A tyrosine stands on a helix of the target, directly beside an aspartate, at a site that spans this acidic helix and a neighbouring strand. The target is an Lrp/AsnC family transcriptional regulator from Rhizobiaceae, possibly a single domain of it, and the binder is a nanobody.

Target sequence: MICVFVQLQCRPGTAYDVADRLYEREICSELYSTSGEFDLMAKIYMPEGTDVGHFINNKVLDIDGIVRSLTTMTFKAF

Starting nanobody: QVQLQESGGGLVQSGGSLRLSCAASRNLSNMVKMGWYRQAPGNQRELVASIEQSGSVTYVDSVKGRFTISRDIAENTVYLQMNSLNPEDTAVYYCKGLFADGSLILPYWGKGTQVTVSS

Co-folded model of the target and the binder:
């Protein structure tokens, strides 16, 4: 499994609708409300060999309410 | 962890009314959003109505004007008043909640309550 973190900036008033959609799609293992430039942080697992960019674009970014995102890739745990 | 318990389902004649209740095991002050979903046999579960912490409500078009979602913070309970029921409303109705545990947003589902509308 690969693990990525996706930070999401949402239009005002939409963050919880976006959170609800993310859980309905069963793609995030953890979801956090955050402050600053971004409103949500999602921890997402996907199979080895997955095209991360296509996965995020197809499973996350088409949710209504998302203004922009930042994906952080992870490496082997220390 | 939050437990959600639905009640108020049953058999009703077309044109009738039912009120569903969803009692939460935790204070609704940690509730971010709660809603009612329904699933008819052979269909996918669909949103019916939702209410946010602010009190803002949303309805699917097919129930607008007939169903009303509300909450009683003192009773830790969310309600769905269903009026002018028709056989197409027959389904298992589920309560769903998003609750905050610190910064973590967590989803919870109830077990469901059957609503059957006879012609």
């Amino acid at each position: 499994m690969i693990c990525v973190f996706v930070q999401l900036q949402c239009r005002p008033g939409t963050a919880y609708d976006v959170a609800d959609r993310l859980y309905e799609r069963e793609i995030c293992s953890e979801l956090y409300s955050t402050s600053g430039e971004f409103d949500l942080m999602a921890k997402i697992y996907m199979p080895e060999g997955t095209d991360v960019g296509h996965f995020i674009n197809n499973k996350v970014l088409d949710i209504d309410g998302i203004v922009r995102s930042l994906t952080t890739m992870t490496f082997k745990a220390f | 962890q939050v437990q959600l318990q639905e009640s108020g389902g049953g058999l009703v004649q077309s044109g009738g009314s039912l009120r569903l209740s969803c009692a939460a095991s935790r204070n609704l002050s940690n509730m971010v959003k709660m809603g009612w979903y329904r699933q008819a046999p052979g269909n996918q579960r669909e949103l019916v109505a939702s209410i946010e912490q602010s009190g803002s409500v949303t309805y699917v078009d097919s129930v607008k004007g007939r169903f009303t979602i509300s909450r009683d913070i003192a009773e830790n309970t969310v309600y769905l008043q269903m009026n002018s029921l028709n056989p197409e409303d027959t389904a298992v109705y589920y309560c769903k909640g998003l609750f905050a545990d610190g910064s973590l947003i967590l989803p919870y589902w109830g077990k469901g309550t059957q609503v059957t509308v006879s012609s």

Residues are numbered sequentially along each chain, not by an antibody scheme. The tyrosine is the target's Tyr16, followed along the helix by Asp17, Ala19, Asp20, Tyr23 and Glu24, while the strand runs from Ser29 to Ser33. All structures and binding effects here are model predictions, and experiments could show something different. The starting nanobody has no reliably modelled position on the target, so its residues begin without assignable contacts.

The first mutant, K33R/S103R, puts arginine in place of the binder's Lys33 in CDR1 and Ser103 in CDR3. Predicted affinity decreases. The complex remains uncertain, so there are no contacts to explain why. Adding positive charge is evidently not enough here, even against an acidic site.

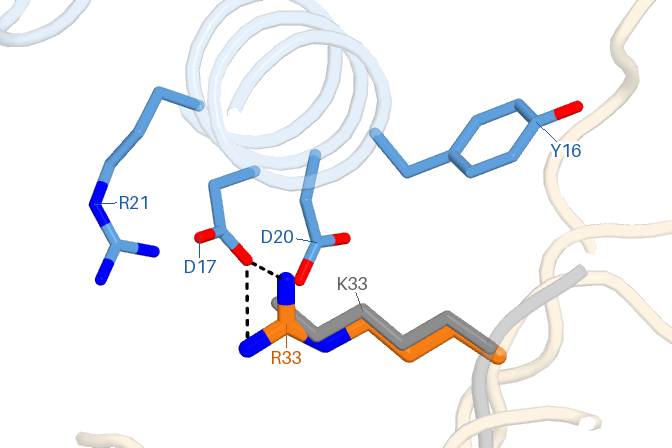
K33R is shown near Tyr16, Asp17, Asp20 and Arg21, with the old side chain in gray, the new one in orange and the target's residues in blue. Throughout, dashed lines are the polar contacts of just the one model drawn; some don't hold up in repeat predictions, and the text doesn't count them.

L98F exchanges a CDR3 leucine of the starting design, with no known partner, for a larger aromatic ring. This lowers predicted affinity. The mutant finds no dependable placement either, which leaves the cause open.

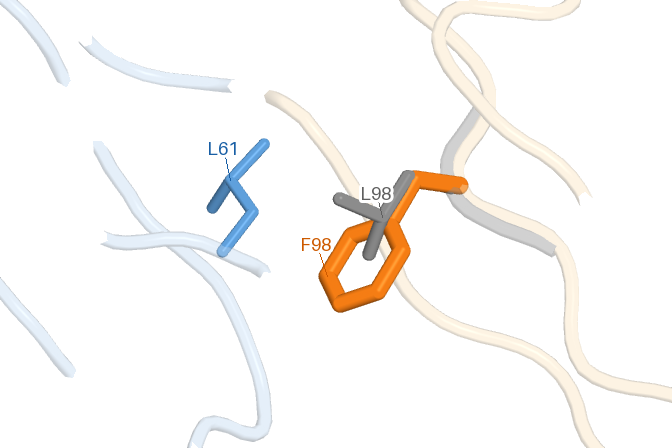
L98F is shown near the target's Leu61, with the old binder superimposed on the new pose.

S103P/L104R alters adjacent CDR3 residues, a serine and a leucine that have no defined contacts in the starting design. Predicted affinity is essentially unchanged, and the swaps are not kept. The mutant does, however, take up a defined position. Its Pro103 lies against the target's Tyr32 and forms a main-chain hydrogen bond with Ser33, while its Arg104 hydrogen bonds to the backbone of Ser29 and rests on Glu30 and Tyr32. CDR3 can apparently lie along the target's strand, though these contacts bring no net gain here.

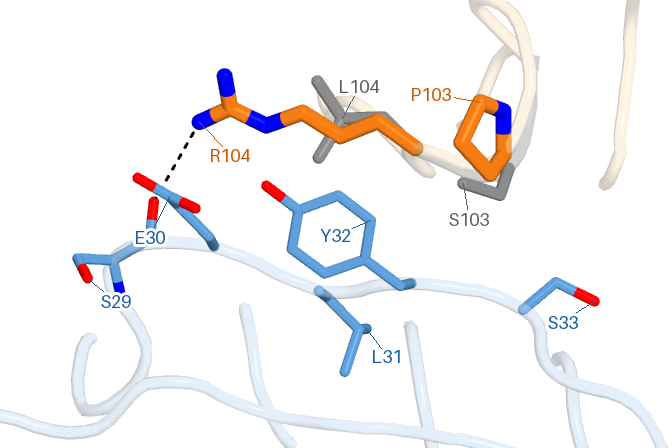
S103P/L104R is shown with the target's strand from Ser29 to Ser33.

L104W places tryptophan at that same unassigned leucine of the starting design. The result is a decrease in predicted affinity. With no trustworthy model of the complex, the loss cannot be traced to a particular contact.

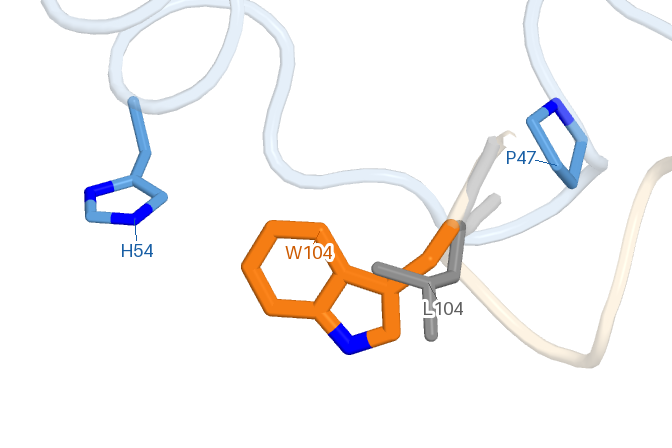
L104W is shown near the target's Pro47 and His54, with the old binder overlaid on the new pose.

S103T adds a methyl group to the binder's Ser103, again without a known partner. Predicted affinity decreases here too. Threonine's branch can restrict a loop's backbone, but the placement is too uncertain to tell whether that matters.

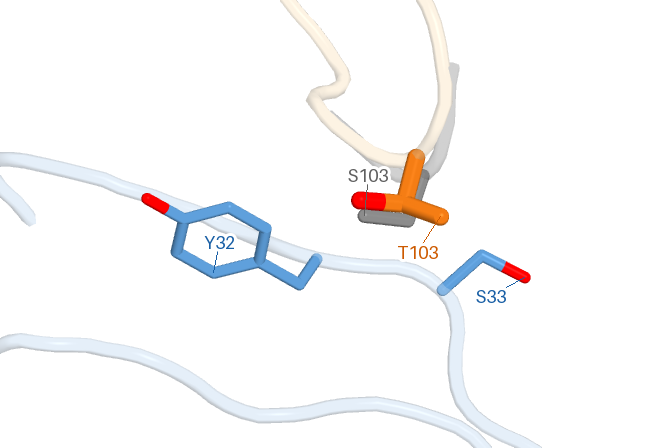
S103T is shown beside the target's Tyr32 and Ser33.

V32A/E52Q trims a valine in CDR1 and neutralizes a glutamate in CDR2, neither with established contacts. Predicted affinity increases, and this becomes the best design so far. The nanobody now has a well-defined position, with its Ala32 against the target's Tyr16 and its Gln52 hydrogen bonding to Asp17 and the backbone of Gly13. A glutamate would probably be repelled by Asp17, whereas an amide can donate hydrogen bonds to it. The smaller alanine may also let CDR1 approach the tyrosine ring, and the two effects cannot be separated.

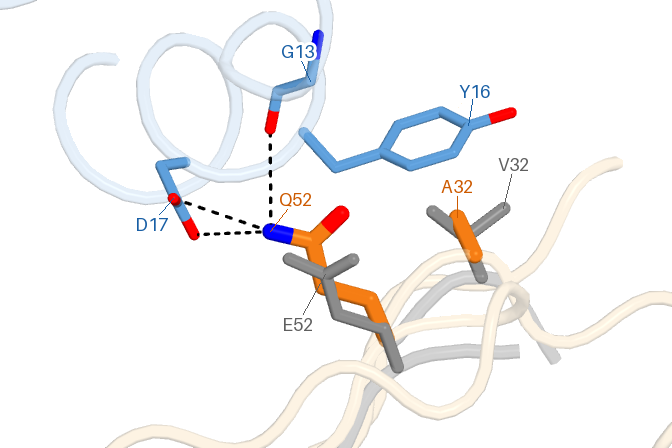
V32A/E52Q is shown with the target's Gly13, Tyr16 and Asp17.

On this new background, L98G/L106I changes two CDR3 leucines. The binder's Leu98 sits against the target's Ala19 and Asp20, and its Leu106 only grazes Tyr23. Predicted affinity decreases sharply, and the defined binding position is lost. Glycine removes the side chain that covered the helix and makes the loop more flexible, a plausible cause, although the isoleucine may contribute.

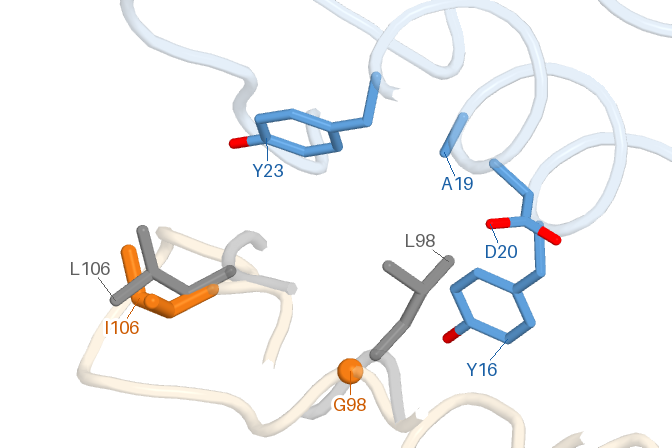
L98G/L106I is shown with the target's Tyr16, Ala19, Asp20 and Tyr23, with the mutant superimposed on the earlier design's pose.

Q53D/T58K acts on CDR2, where Gln53 brushes the target's Tyr16 and Thr58 has no consistent partner. This pair increases predicted affinity, and both swaps are carried forward. The binder's Asp53 is just as lightly engaged with Tyr16, but its Lys58 forms a salt bridge with the target's Asp17. A long, positive side chain reaching a carboxylate that threonine did not is the likelier explanation, though neither swap is tested alone.

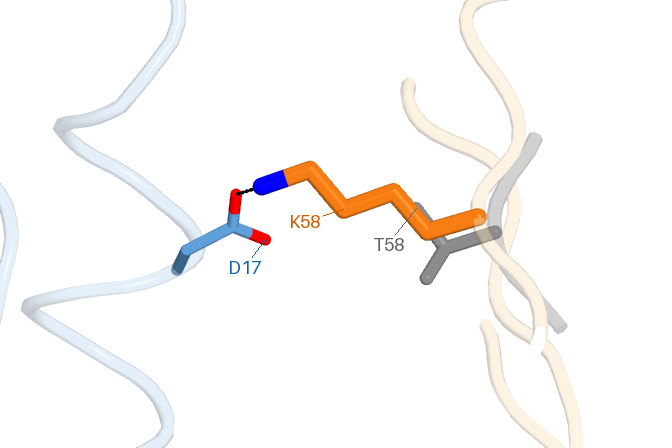
T58K is shown with the target's Asp17.

D53E/L104E introduces two glutamates. Before the swaps, the binder's Asp53 makes glancing contact with the target's Tyr16, and its Leu104 lies across Glu30 and Tyr32. Predicted affinity holds about level, so the best design so far stands. The longer Glu53 settles against Tyr16, while the binder's Lys33 loses its contact with that ring. Glu104 still touches the target's Tyr32 but brings a negative charge close to Glu30. Gains and losses may simply cancel.

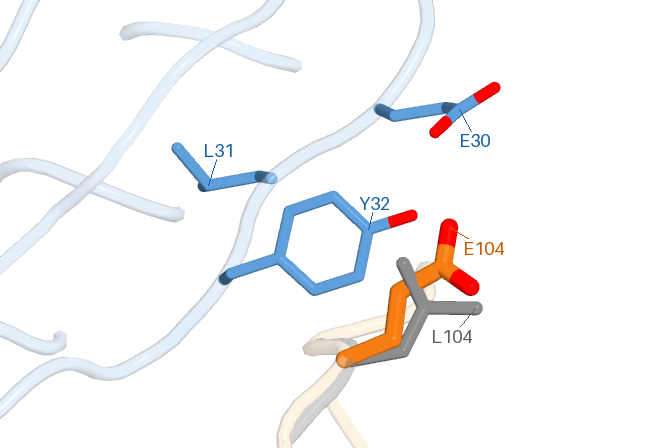
L104E is shown with the target's Glu30, Leu31 and Tyr32.

A100L enlarges a CDR3 alanine that makes no lasting contact with the target. Predicted affinity increases, and the leucine is kept. Leu100 reaches the target's Tyr16 and Ser33, but only just. As a lone swap it earns the credit, yet such faint contacts hardly explain the gain. It may cover a little more surface or help shape the loop.

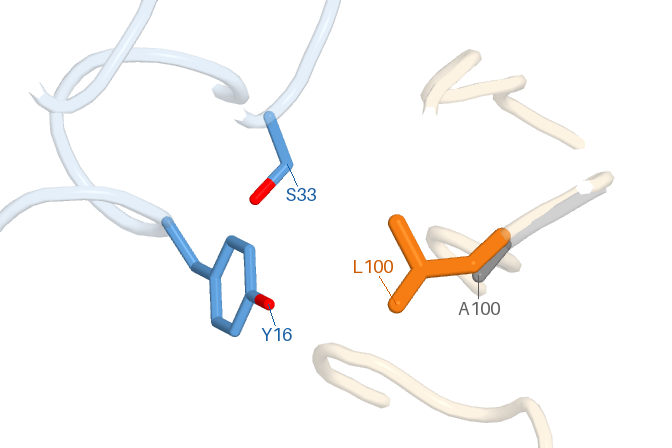
A100L is shown with the target's Tyr16 and Ser33.

S103R/I105V changes the part of CDR3 that follows the strand. The binder's Ser103 shares a main-chain hydrogen bond with the target's Ser33. Its Ile105 nestles among Tyr16, Leu31, Tyr32 and Ser33, and its backbone hydrogen bonds to Tyr23 and to the backbone of Leu31. Predicted affinity decreases with this pair. All those hydrogen bonds survive, but Val105 no longer reaches Tyr16, which the binder's Leu98 now touches. The shorter side chain probably fills the space between helix and strand less well. Arg103 gains no contact and could share the blame.

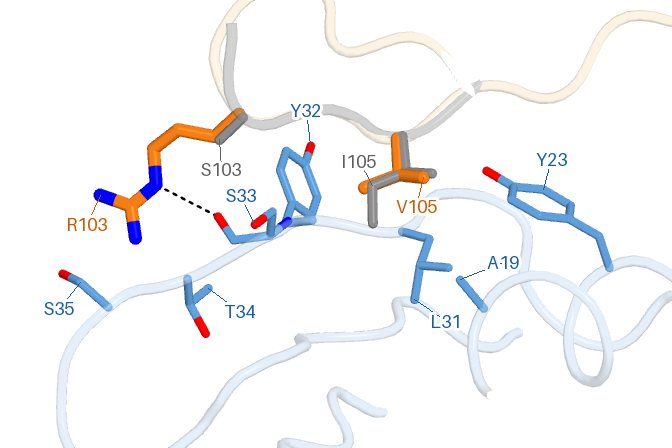
S103R/I105V is shown with the target's Ala19, Tyr23 and the stretch from Leu31 to Ser35.

L98I/I105T alters both the binder's Leu98, resting on the target's Ala19 and Asp20, and its Ile105, lodged between Tyr16 and the strand. There is a large decrease in predicted affinity, and the complex can no longer be modelled with confidence. Threonine is shorter than isoleucine and brings a hydroxyl into a largely nonpolar space, while isoleucine at 98 moves the branch closer to the backbone. Either could spoil a close fit.

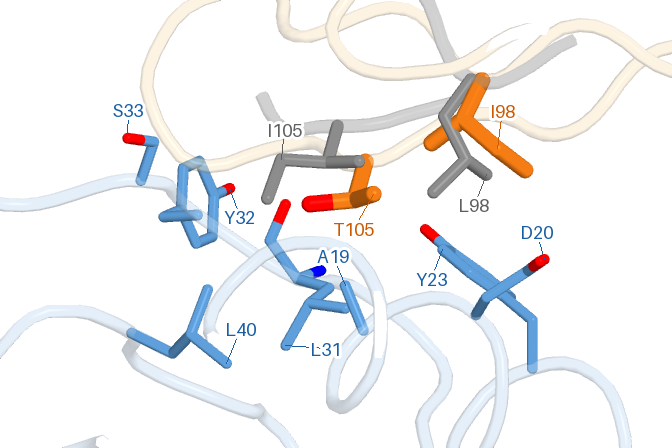
L98I/I105T is shown on the earlier design's pose, with the target's Ala19, Asp20, Tyr23, Leu31, Tyr32, Ser33 and Leu40.

K33L/L104R removes a positive charge from CDR1 and adds one to CDR3. The binder's Lys33 lies against the target's Tyr16 and Asp20 and forms salt bridges with Asp17 and Asp20, while its Leu104 at this stage touches only Tyr32. Predicted affinity increases, making this the best design so far. Leu33 gives up the salt bridges but keeps the packing against Tyr16 and Asp20, and the binder's Asp53 now rests on Tyr16 too. Arg104 hydrogen bonds to the backbone of the target's Ser29 and lies over Glu30 and Tyr32. Leucine may be cheaper to bury than lysine, and arginine suits the acidic strand. Neither can claim the gain alone, particularly since L104R earlier accompanied S103P without a net effect.

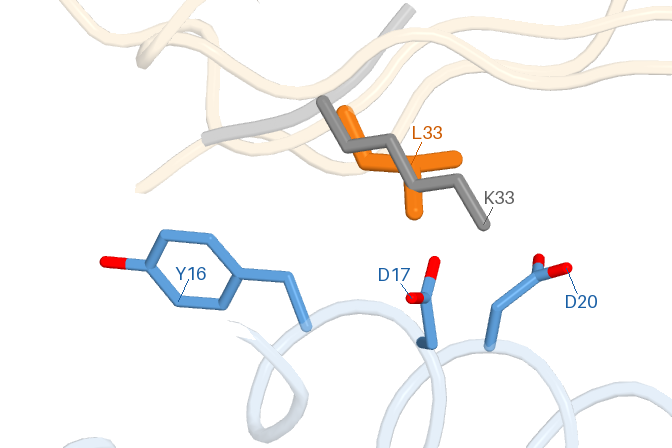
K33L is shown with the target's Tyr16, Asp17 and Asp20.

L98F/P107V replaces the binder's Leu98, still against the target's Ala19 and Asp20, and its Pro107, which leans on Tyr23. Predicted affinity decreases steeply, and no reliable binding position remains. Phenylalanine may be the wrong shape for the spot on the helix, while losing proline could loosen both the loop and its contact with the tyrosine.

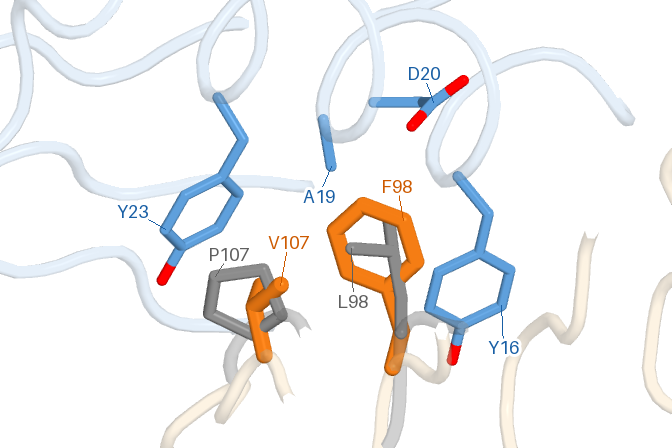
L98F/P107V is shown with the target's Tyr16, Ala19, Asp20 and Tyr23.

L98H/S103I puts a polar ring in place of that same helix-facing leucine, and a branched hydrophobe in place of the serine whose backbone pairs with the target's Ser33. Again the decrease in predicted affinity is large, and the placement becomes uncertain. Histidine may fit poorly over the target's Ala19, or isoleucine may disturb the loop's pairing with the strand.

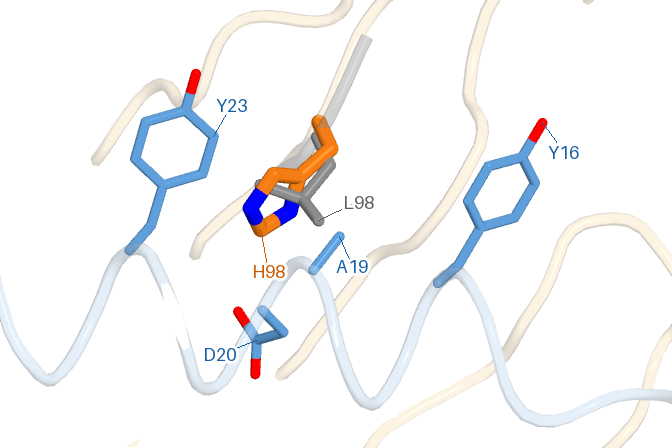
L98H is shown with the target's Tyr16, Ala19, Asp20 and Tyr23, with the mutant overlaid on the earlier design's pose.

I105Q changes only the binder's Ile105, which contacts the target's Tyr16, Leu31, Tyr32 and Ser33 and makes backbone hydrogen bonds to Tyr23 and Leu31. On its own, this swap decreases predicted affinity drastically and leaves the nanobody without a defined position. Glutamine could in principle make the same backbone bonds, so the side chain is the likely cause. Together with the valine and threonine mutants, it suggests that this space needs both isoleucine's reach and its nonpolar surface.

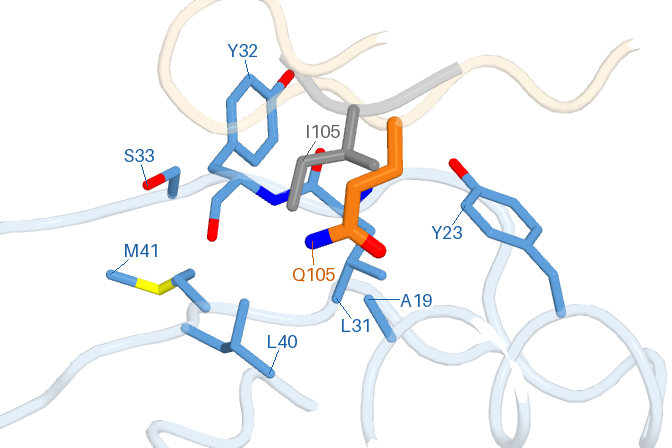
I105Q is shown on the earlier design's pose, with the target's Ala19, Tyr23, Leu31, Tyr32, Ser33, Leu40 and Met41.

The best design overall carries V32A/K33L/E52Q/Q53D/T58K/A100L/L104R. Its predicted affinity is far higher than that of the start, and its interface is modelled with confidence.

Final nanobody: QVQLQESGGGLVQSGGSLRLSCAASRNLSNMALMGWYRQAPGNQRELVASIQDSGSVKYVDSVKGRFTISRDIAENTVYLQMNSLNPEDTAVYYCKGLFLDGSRILPYWGKGTQVTVSS

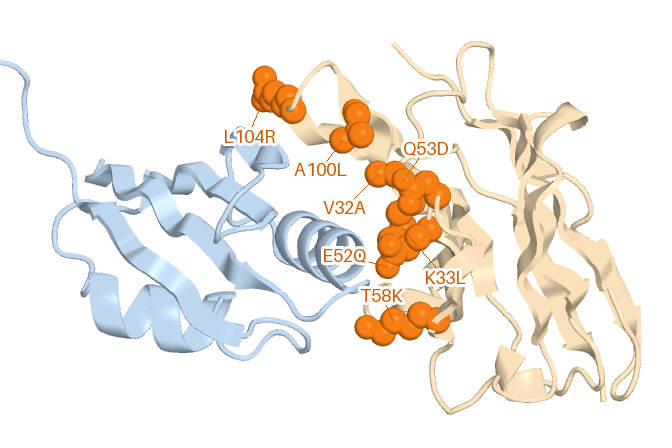
The final complex is shown with the target in pale blue, the binder in pale orange and the side chains that differ from the start as orange spheres.

The predictions favor a binder that covers the target's helix while pairing CDR3 with its strand. The binder's Ile105 has the clearest support as an anchor, wedged between the two, with the backbones of residues 103 and 105 bonding to the strand. Leu98 should stay against the target's Ala19 and Asp20, since every mutant that replaces it has lower predicted affinity, though most carry a second swap. Pro107 covers the target's Tyr23, and Arg104 suits Ser29, Glu30 and Tyr32.

Around the target's Tyr16, the predictions favor close packing from the binder's Ala32, Leu33, Gln52 and Asp53, with leucine preferred to alanine at 100. The target's acidic residues are met by hydrogen bond donors and well-placed positive charges: Gln52 at Asp17, Lys96 and the framework's Tyr37 at Asp20, and the framework's Arg45 at Glu24. Lys58 arrives with a predicted gain, but its salt bridge and the light contacts of Leu100 are not evident in the final interface. The changes to avoid are a shorter or polar side chain at 105, a different shape at 98 and, less certainly, an acid at 52. Positive charge is not favored everywhere, as position 33 does well without it and no substitution at 103 brings a predicted gain.